# Design review: a minibinder against a bacterial acyl-CoA thioesterase

Target, a bacterial acyl-CoA thioesterase: MASNALSVKVRWSEADPAGIVFYPRFFEWFDLGTEALFESLGLPWPEMFPAERIVGVPIVKSGARFASPVRYGDEVRIQTTVSEVRQKTFRVEHEVSVAGRPCATGFEVRAWVAQPERAGGALAAKPIPAAVVARLRGESRL

Starting binder: GEPVLTVDDDDLKVIVRMKEDEKKGELKVDIKYKDGDGNKLDVDITVSNEYDAEDDDNIYHAVWDKDKGKVSVWVRDKKTGENYWFLFYLPN

This is the structural model for those sequences.
């Protein structure tokens, strides 16, 4: 299964004491981590989406567990690993750490969503192409 | 209204419906989710920019960024501590 690591710096404006504020930060980091994983597989999204005739790979479920705080000035490492590839969806796991200290884990389930038949039409998931499946499973280049 | 997104992948089923009320500047969001691990959610909320709510079972947070066509919905199950996040980019 494919895996990649991304590093980002935390800004103070990203921390909020209100208790639910952290979820936007981590989920934004998860989103960045998944995009970086695809790029590391030779599947940069701006090129892949039109080439594969999809609107994208939207998140249809995500979750997180928080073990240790992340503070202003930290360099956060996000390790993203594919954990499951289904017919039309895939799952990635995220591990968030600061200098080796585990801070959070998360996951994303994403759908492979076809371009609509006509503009403004309803969107539906379609099967992931076999070549993309192979890359996500680590069975192909890179 | 009609679903804006459907996902049907074996035991994973997601149906998303959204309807904008331009006069009120509100977006009604209905998400039905179930999977093969027994997880089910039925989210029915109305968001103008930011939405926060709590009931006996869950804590909710949602953001609608109309300019970017982005809708995010976060749910925390108070009994299990599970956090659920849905993120959609809508065509405009």
């Amino acid at each position: 299964m494919a895996s990649n690591a991304l590093s980002v710096k935390v800004r103070w404006s990203e921390a909020d004491p209100a208790g639910i504020v952290f979820y936007p930060r981590f989920f934004e980091w998860f989103d960045l981590g998944t995009e970086a994983l695809f790029e590391s597989l030779g599947l940069p999204w701006p090129e892949m989406f039109p080439a594969e005739r999809i609107v994208g790979v939207p998140i249809v479920k995500s979750g997180a567990r928080f073990a240790s705080p992340v503070r202003y000035g930290d360099e956060v490492r996000i390790q993203t690993t594919v954990s499951e590839v289904r017919q039309k969806t895939f799952r990635v796991e995220h591990e968030v750490s600061v200098a080796g200290r585990p801070c959070a884990t998360g996951f994303e389930v994403r759908a492979w969503v076809a371009q609509p038949e006509r503009a403004g039409g309803a969107l539906a998931a379609k099967p992931i192409p076999a070549a993309v499946v192979a890359r996500l499973r680590g069975e192909s280049r890179l | 209204g009609e679903p804006v997104l459907t996902v049907d992948d074996d035991d994973l089923k997601v149906i998303v419906r959204m309807k904008e009320d331009e006069k009120k500047g509100e977006l009604k969001v209905d998400i039905k989710y179930k999977d093969g691990d027994g997880n089910k959610l039925d989210v029915d909320i109305t968001v103008s920019n930011e939405y926060d709510a709590e009931d006996d079972d869950n804590i909710y947070h949602a953001v609608w960024d109309k300019d970017k066509g982005k809708v995010s919905v976060w749910v925390r199950d108070k009994k299990t501590g599970e956090n659920y996040w849905f993120l959609f980019y809508l065509p405009n």

All structures and effects on binding described here are computed, not measured.

## 1. p.Trp85Tyr

The edit p.Trp85Tyr leaves predicted binding essentially unchanged. Binder position 85, on strand 8, rests against target Phe27, Ile59 and Ser62 with either ring, suggesting that this patch does not need the full bulk of tryptophan. Elsewhere, binder His61 and Trp74 reach target Pro24, while binder Asp35 loses its salt bridge to target Lys61. The starting sequence remains the working design.

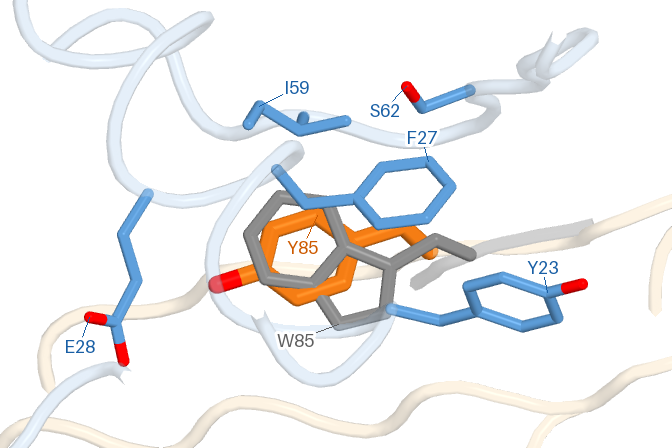
Binder edit p.Trp85Tyr, with the old side chain in gray, the new one in orange, and target Tyr23, Phe27, Glu28, Ile59 and Ser62 in blue. In every panel, a dashed line is a polar contact in that particular model; some don't hold up in repeat predictions, and the text doesn't count them.

## 2. p.Val14Ala + p.Glu82Arg

The variant p.Val14Ala + p.Glu82Arg is a poorer predicted binder than the working design and is dropped. On binder strand 2, Val14 touches target Val60, a hydrophobic contact that the shorter alanine does not keep. Binder position 82 has no lasting contact with either charge. Binder Leu12 also parts from target Thr89, and binder Trp85 from target Ser62. Thinner packing is a plausible cause, although the charge reversal may contribute.

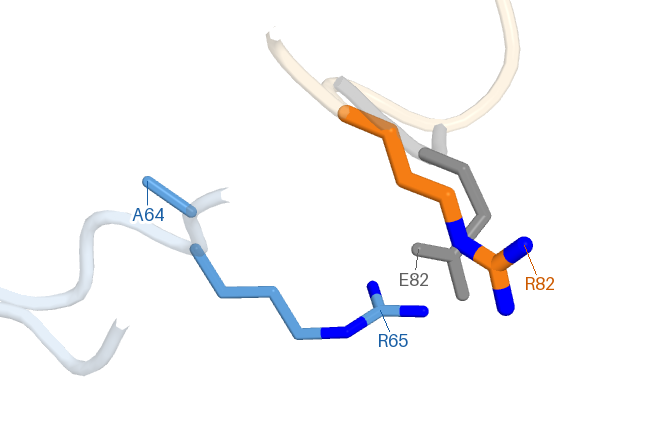
Binder edit p.Glu82Arg, shown with target Ala64 and Arg65.

## 3. p.Asp9Gly + p.Tyr33His

Combining p.Asp9Gly + p.Tyr33His brings a large predicted loss, and neither edit is kept. In the working design, binder Asp9 on strand 1 hydrogen-bonds to the backbone of target Lys88 and Thr89 and to the Thr89 side chain, while binder Tyr33 lies against target Lys61. The variant cannot be placed reliably on the target, so its contacts are unknown. Glycine removes the carboxylate and can loosen a strand, which could explain the loss, but the two edits are not tested apart.

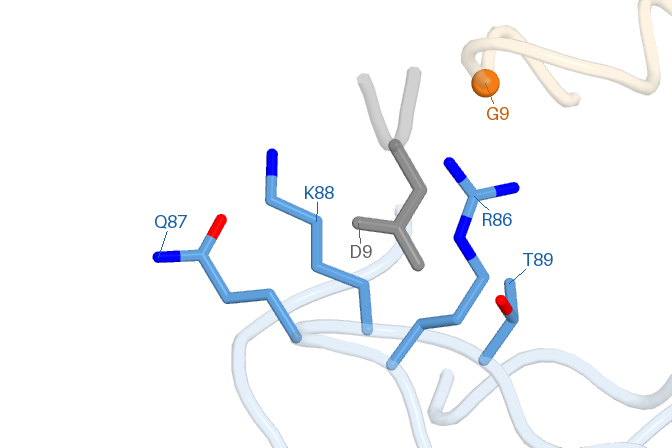
Binder edit p.Asp9Gly, overlaid on the working design's pose, with target Arg86, Gln87, Lys88 and Thr89.

## 4. p.Val7Lys

With p.Val7Lys, the variant scores far below the working design and is discarded. Binder Val7, on strand 1, nestles against target Ala111 and Ala125, whereas the lysine variant yields no trustworthy bound arrangement. This single edit accounts for the result. Two alanines offer a small nonpolar surface with nothing to offset a charge, so a long, charged side chain probably cannot be accommodated there.

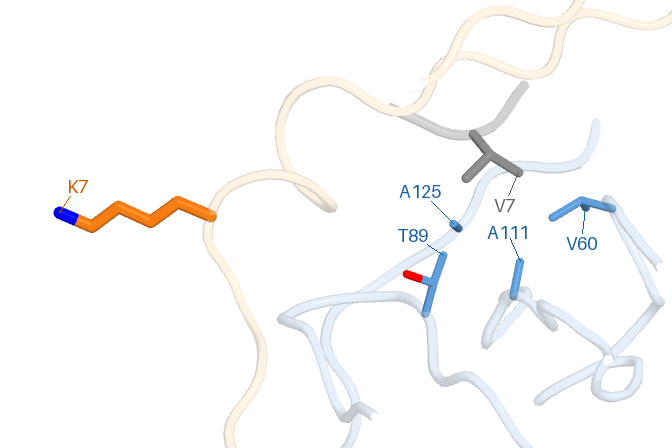
Binder edit p.Val7Lys, overlaid on the working design's pose, with target Val60, Thr89, Ala111 and Ala125.

## 5. p.Asp52His + p.Ile59Ala

The pair p.Asp52His + p.Ile59Ala scores about level with the working design. These binder positions, on strands 5 and 6, make no persistent contact with the target before or after editing, which fits the neutral result. Neither edit is carried forward.

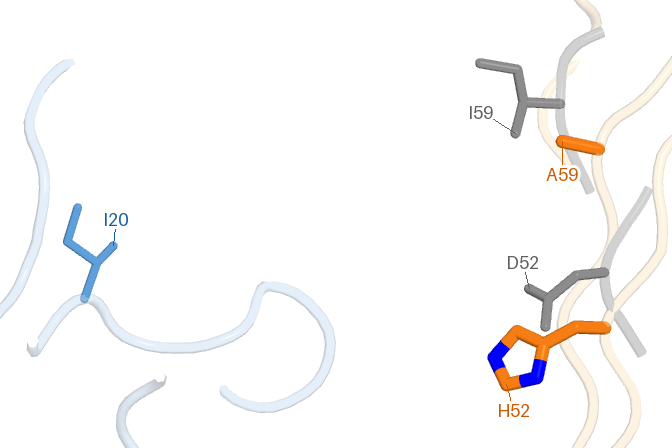
Binder edits p.Asp52His + p.Ile59Ala, shown with target Ile20.

## 6. p.Tyr84Met

Predicted binding holds steady with p.Tyr84Met, and the working design stays as it is. Both tyrosine and methionine at this position on binder strand 8 lean on target Lys61. The hydrocarbon stem of a lysine can lie against a ring or a flexible chain, so aromatic character appears unnecessary here.

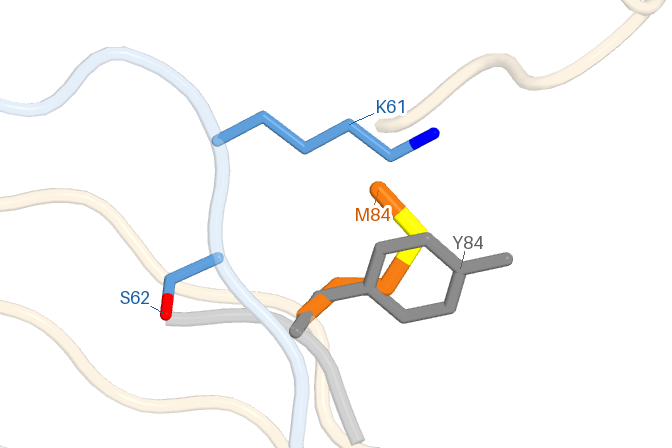
Binder edit p.Tyr84Met, shown with target Lys61 and Ser62.

## 7. p.Lys19Glu + p.Trp85Phe

The variant p.Lys19Glu + p.Trp85Phe gives neither a clear predicted gain nor a loss, and is not adopted. Binder Phe85 keeps tryptophan's contacts with target Phe27 and Ser62, loses target Ile59 and adds a backbone hydrogen bond with Ser62. Binder position 19, on strand 2, has no stable target partner in either form. The changes may balance, though the pairing obscures what each edit does alone.

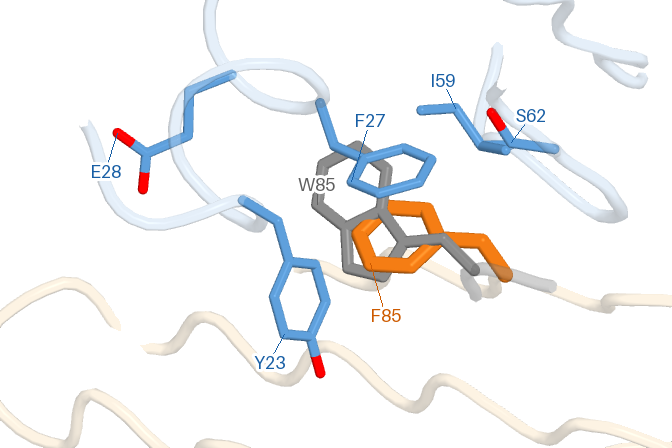
Binder edit p.Trp85Phe, shown with target Tyr23, Phe27, Glu28, Ile59 and Ser62.

## 8. p.Asp8Glu + p.Trp85Phe

By the score, p.Asp8Glu + p.Trp85Phe is comparable to the working design, which is retained. Binder residue 8 hydrogen-bonds to target Lys88 through its own backbone, so it is unsurprising that the bond survives a longer side chain. Binder Phe85 here covers the same target residues as tryptophan: Phe27, Ile59 and Ser62.

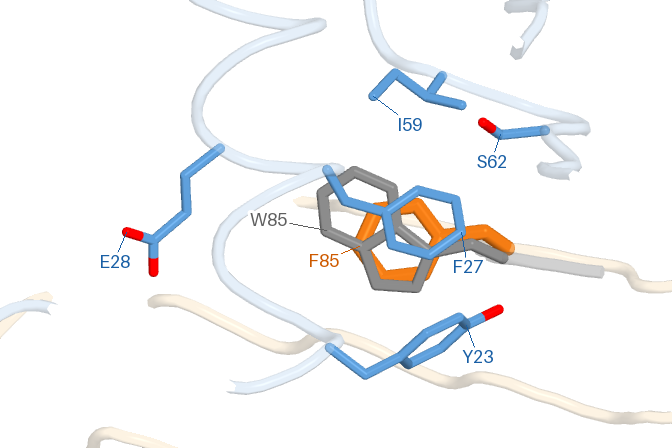
Binder edit p.Trp85Phe in this variant, with target Tyr23, Phe27, Glu28, Ile59 and Ser62.

## 9. p.Ala62Gly + p.Leu87Ser

Introducing p.Ala62Gly + p.Leu87Ser makes little difference to predicted binding, and neither edit is kept. On binder strand 8, Leu87's packing against target Ile59 gives way to a backbone hydrogen bond between Ser87 and the same residue. Binder position 62 stays out of steady contact.

Binder Pro91 and Asn92 also engage target Gly120, while target Lys61 gains binder Asn39 as a neighbor and loses its salt bridge with binder Asp35. The new contacts may compensate for the missing leucine.

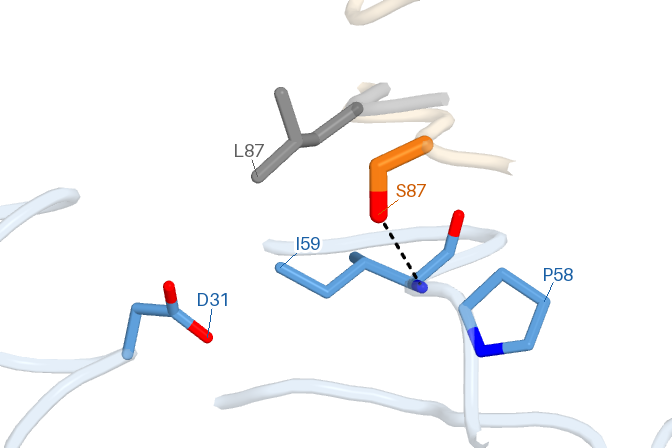
Binder edit p.Leu87Ser, shown with target Asp31, Pro58 and Ile59.

## 10. p.Pro3Tyr + p.Tyr84Gln

The pair p.Pro3Tyr + p.Tyr84Gln is predicted to improve binding, and both edits enter the working design. Binder Pro3 only grazes target Ala122, whereas Tyr3 settles against target Leu123. On binder strand 8, Gln84 exchanges tyrosine's packing on target Lys61 for glancing contact with target Val60, Lys61 and Ser62.

Binder Val4, Leu5 and His61 gain contacts with target Ala122, Ala124 and Pro24, respectively. Binder Asp9 loses its hydrogen bond to target Arg86, and binder Leu12 leaves target Thr89. A closer fit of strand 1 along the target's Leu123 loop is a reasonable explanation, but neither edit can be credited alone.

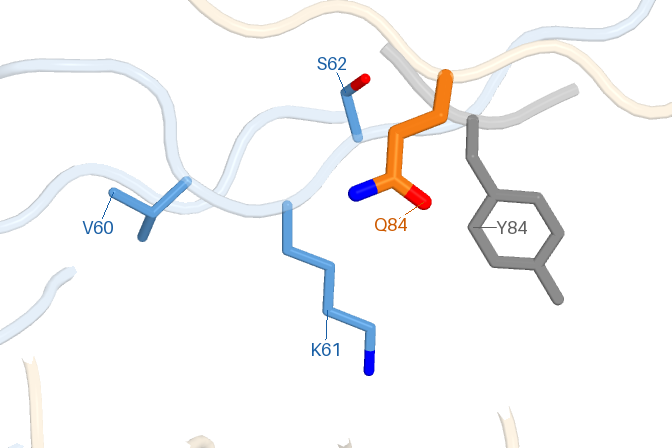
Binder edit p.Tyr84Gln, shown with target Val60, Lys61 and Ser62.

## 11. p.Thr6Ile + p.Asp9Glu

The variant p.Thr6Ile + p.Asp9Glu scores above the working design and replaces it. Binder Glu9 preserves aspartate's hydrogen bonds to target Lys88 and Thr89 and adds one to the backbone of target Gln87. Its packing shifts from target Lys88 and Thr89 to Arg86 and Lys88. Binder Ile6 keeps threonine's backbone pairing with target Leu123 and Ala125.

Nearby, binder Val7 picks up target Val60, while binder Asp8 loses its hydrogen bond to target Lys88 and binder Asp11 its salt bridge to target Arg86. The longer acid may reach the loop's backbone more easily, and isoleucine may steady strand 1, but their shares are unresolved.

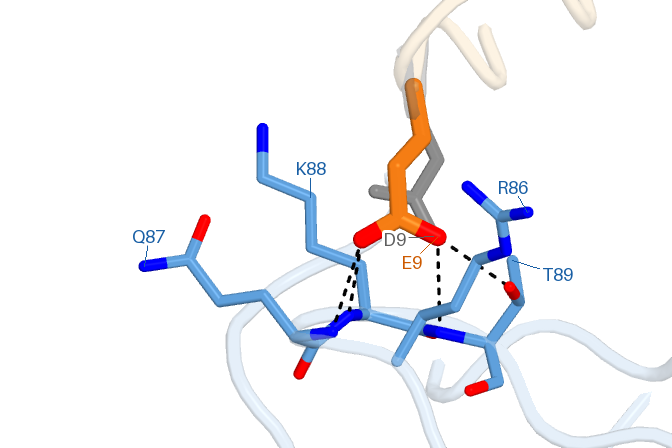
Binder edit p.Asp9Glu, shown with target Arg86, Gln87, Lys88 and Thr89.

## 12. p.Tyr33Arg

The edit p.Tyr33Arg is neutral by the score and is not taken forward. On binder strand 3, arginine lies along target Lys61 as tyrosine does and adds a hydrogen bond to the backbone of target Val60. Binder Val14 replaces Val7 against that valine, binder Asn83 meets target Phe66, and binder Leu12 leaves target Lys61. Placing two positive side chains together may offset the extra bond.

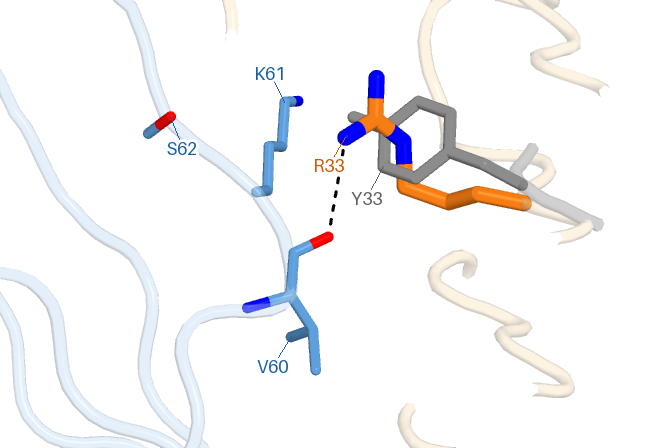
Binder edit p.Tyr33Arg, shown with target Val60, Lys61 and Ser62.

## 13. p.Gln84Thr + p.Leu87Phe

Together, p.Gln84Thr + p.Leu87Phe are predicted to impair binding severely, so the working design stands. Binder Thr84 brushes only target Ser62, where glutamine also skims Val60 and Lys61. Binder Phe87 retains leucine's packing and backbone bond with target Ile59 but also presses on target Asp31. That aspartate loses contact with binder Trp85 and gains a hydrogen bond from binder Tyr89.

A bulky ring may crowd the carboxylate or shield it from water. However, the contacts do not clearly explain so large a loss, and the threonine may share responsibility.

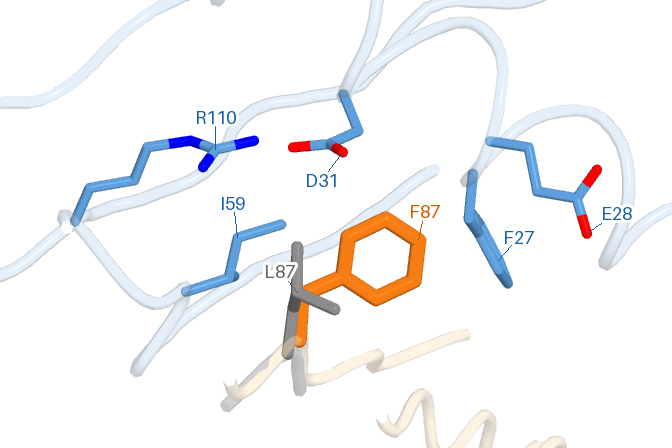
Binder edit p.Leu87Phe, shown with target Phe27, Glu28, Asp31, Ile59 and Arg110.

## 14. p.Arg76His + p.Tyr89Phe

The variant p.Arg76His + p.Tyr89Phe scores on a par with the working design and is set aside. Binder Phe89, on strand 8, keeps tyrosine's contacts with target Gly56, Val57 and Pro58 and extends to the hydrophobic Phe49 and Val55. Binder position 76 gives up a faint contact with target Tyr23.

Strand 1 also changes its grip: binder Glu2 and Tyr3 hydrogen-bond to target Gly121 and Gly120, respectively. Meanwhile, binder Val4 and Leu5 release target Ala122 and Ala124, and binder Ile6 loses its backbone bond with target Leu123. Gains and losses may simply cancel.

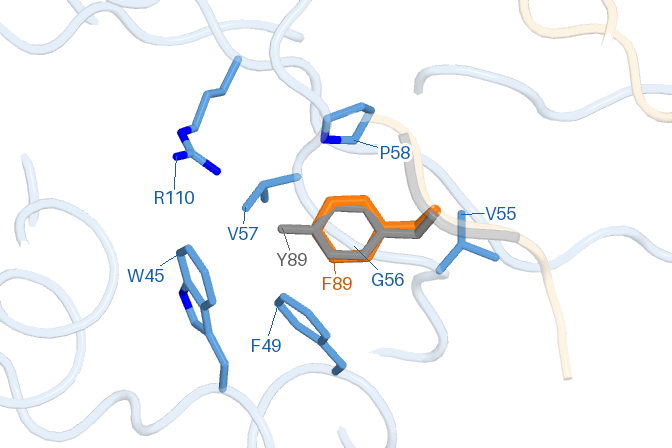
Binder edit p.Tyr89Phe, shown with target Trp45, Phe49, Val55, Gly56, Val57 and Pro58.

## 15. p.Trp85Phe

On its own, p.Trp85Phe yields a predicted gain and joins the working design. Binder Phe85 keeps the packing against target Phe27 and Ile59 and the backbone hydrogen bond to target Ser62, but sheds tryptophan's contact with target Asp31. Strand 1 rearranges as in variant 14, which scored level, so that shift alone is an unconvincing explanation.

The smaller ring may cover the hydrophobic patch while leaving the acid more room. Variants 7 and 8 carry this edit without a gain, but they derive from a design whose Trp85 does not pack against Asp31, and each includes a second edit. The benefit therefore appears to depend on context.

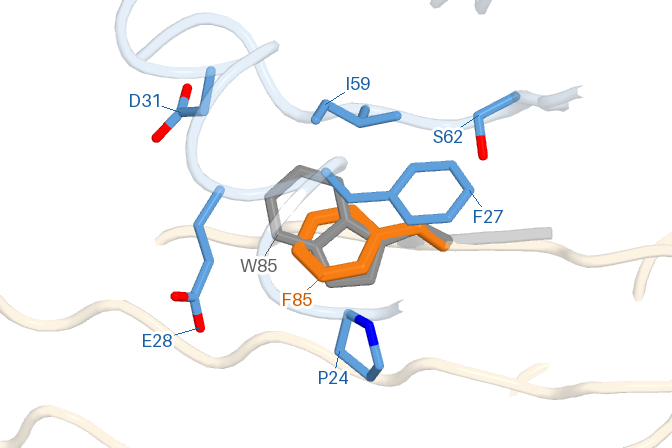
Binder edit p.Trp85Phe, shown with target Pro24, Phe27, Glu28, Asp31, Ile59 and Ser62.

## 16. p.His61Trp

With p.His61Trp, predicted binding is much the same, and the working design keeps histidine. On binder strand 6, both rings contact target Phe22 and Pro24, and tryptophan also reaches target Arg25. Binder Ile6 regains its backbone bond with target Leu123, but binder Glu2 and Val4 lose theirs with target Gly121, and binder Glu9 no longer packs against target Thr89. The larger ring seems tolerated without adding any net benefit.

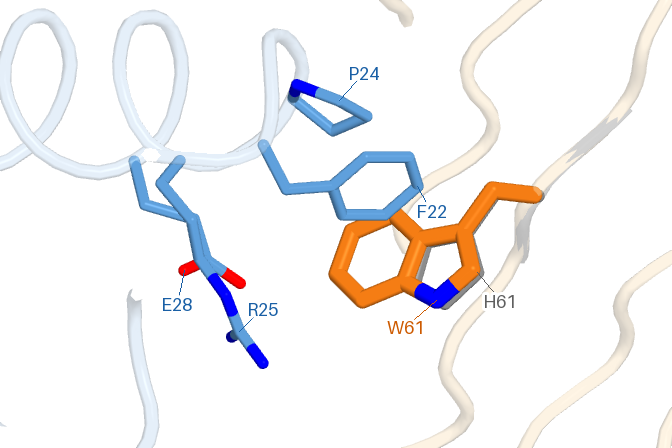
Binder edit p.His61Trp, shown with target Phe22, Pro24, Arg25 and Glu28.

## The final design

The best design overall is variant 15, which carries p.Pro3Tyr + p.Thr6Ile + p.Asp9Glu + p.Tyr84Gln + p.Trp85Phe. It is a far better predicted binder than the starting design, and its interface is modelled with confidence.

Final binder: GEYVLIVDEDDLKVIVRMKEDEKKGELKVDIKYKDGDGNKLDVDITVSNEYDAEDDDNIYHAVWDKDKGKVSVWVRDKKTGENQFFLFYLPN

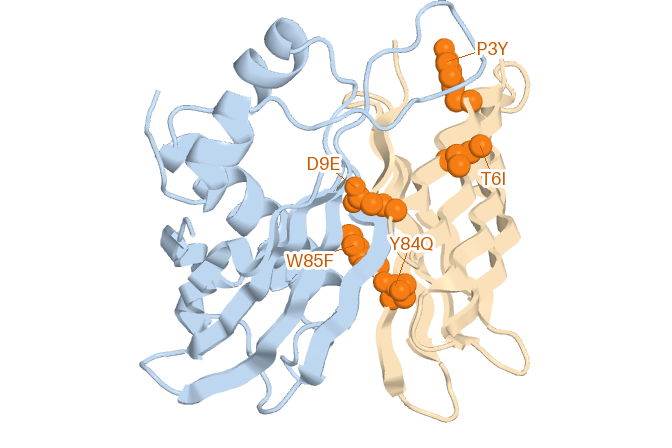
The whole final complex, with the target in pale blue, the binder in pale orange and the side chains that differ from the start as orange spheres.

## What this target wants from a binder

The predictions favor an interface carried mainly by binder strands 1 and 8. On strand 1, they favor a compact hydrophobic residue at position 7 against target Val60 and Ala111, and an acid at position 9 to hydrogen-bond with target Gln87 through Thr89. Binder Tyr3 and Leu5 cover target Leu123, supported by backbone pairing along that loop. Glu9 with Ile6, and Tyr3 with Gln84, are supported only as pairs of binder edits.

On strand 8, all three aromatic residues tried at position 85 fit against target Phe27, with phenylalanine scoring above tryptophan once the other retained edits are present. Binder Phe86, Leu87 and Tyr89 continue the nonpolar contact across target Val55 through Val60. Binder Asp10, Asp35 and Lys70 form modelled salt bridges with target Arg86, Lys61 and Asp31, respectively, though no edit tests them directly.

The predictions argue most directly against lysine at binder position 7. They also disfavor Gly9 with His33, Thr84 with Phe87 and, less strongly, Ala14 with Arg82. Variants that add contacts at binder positions 33, 61 and 89 score no higher, so touching more of the target does not by itself ensure a predicted gain.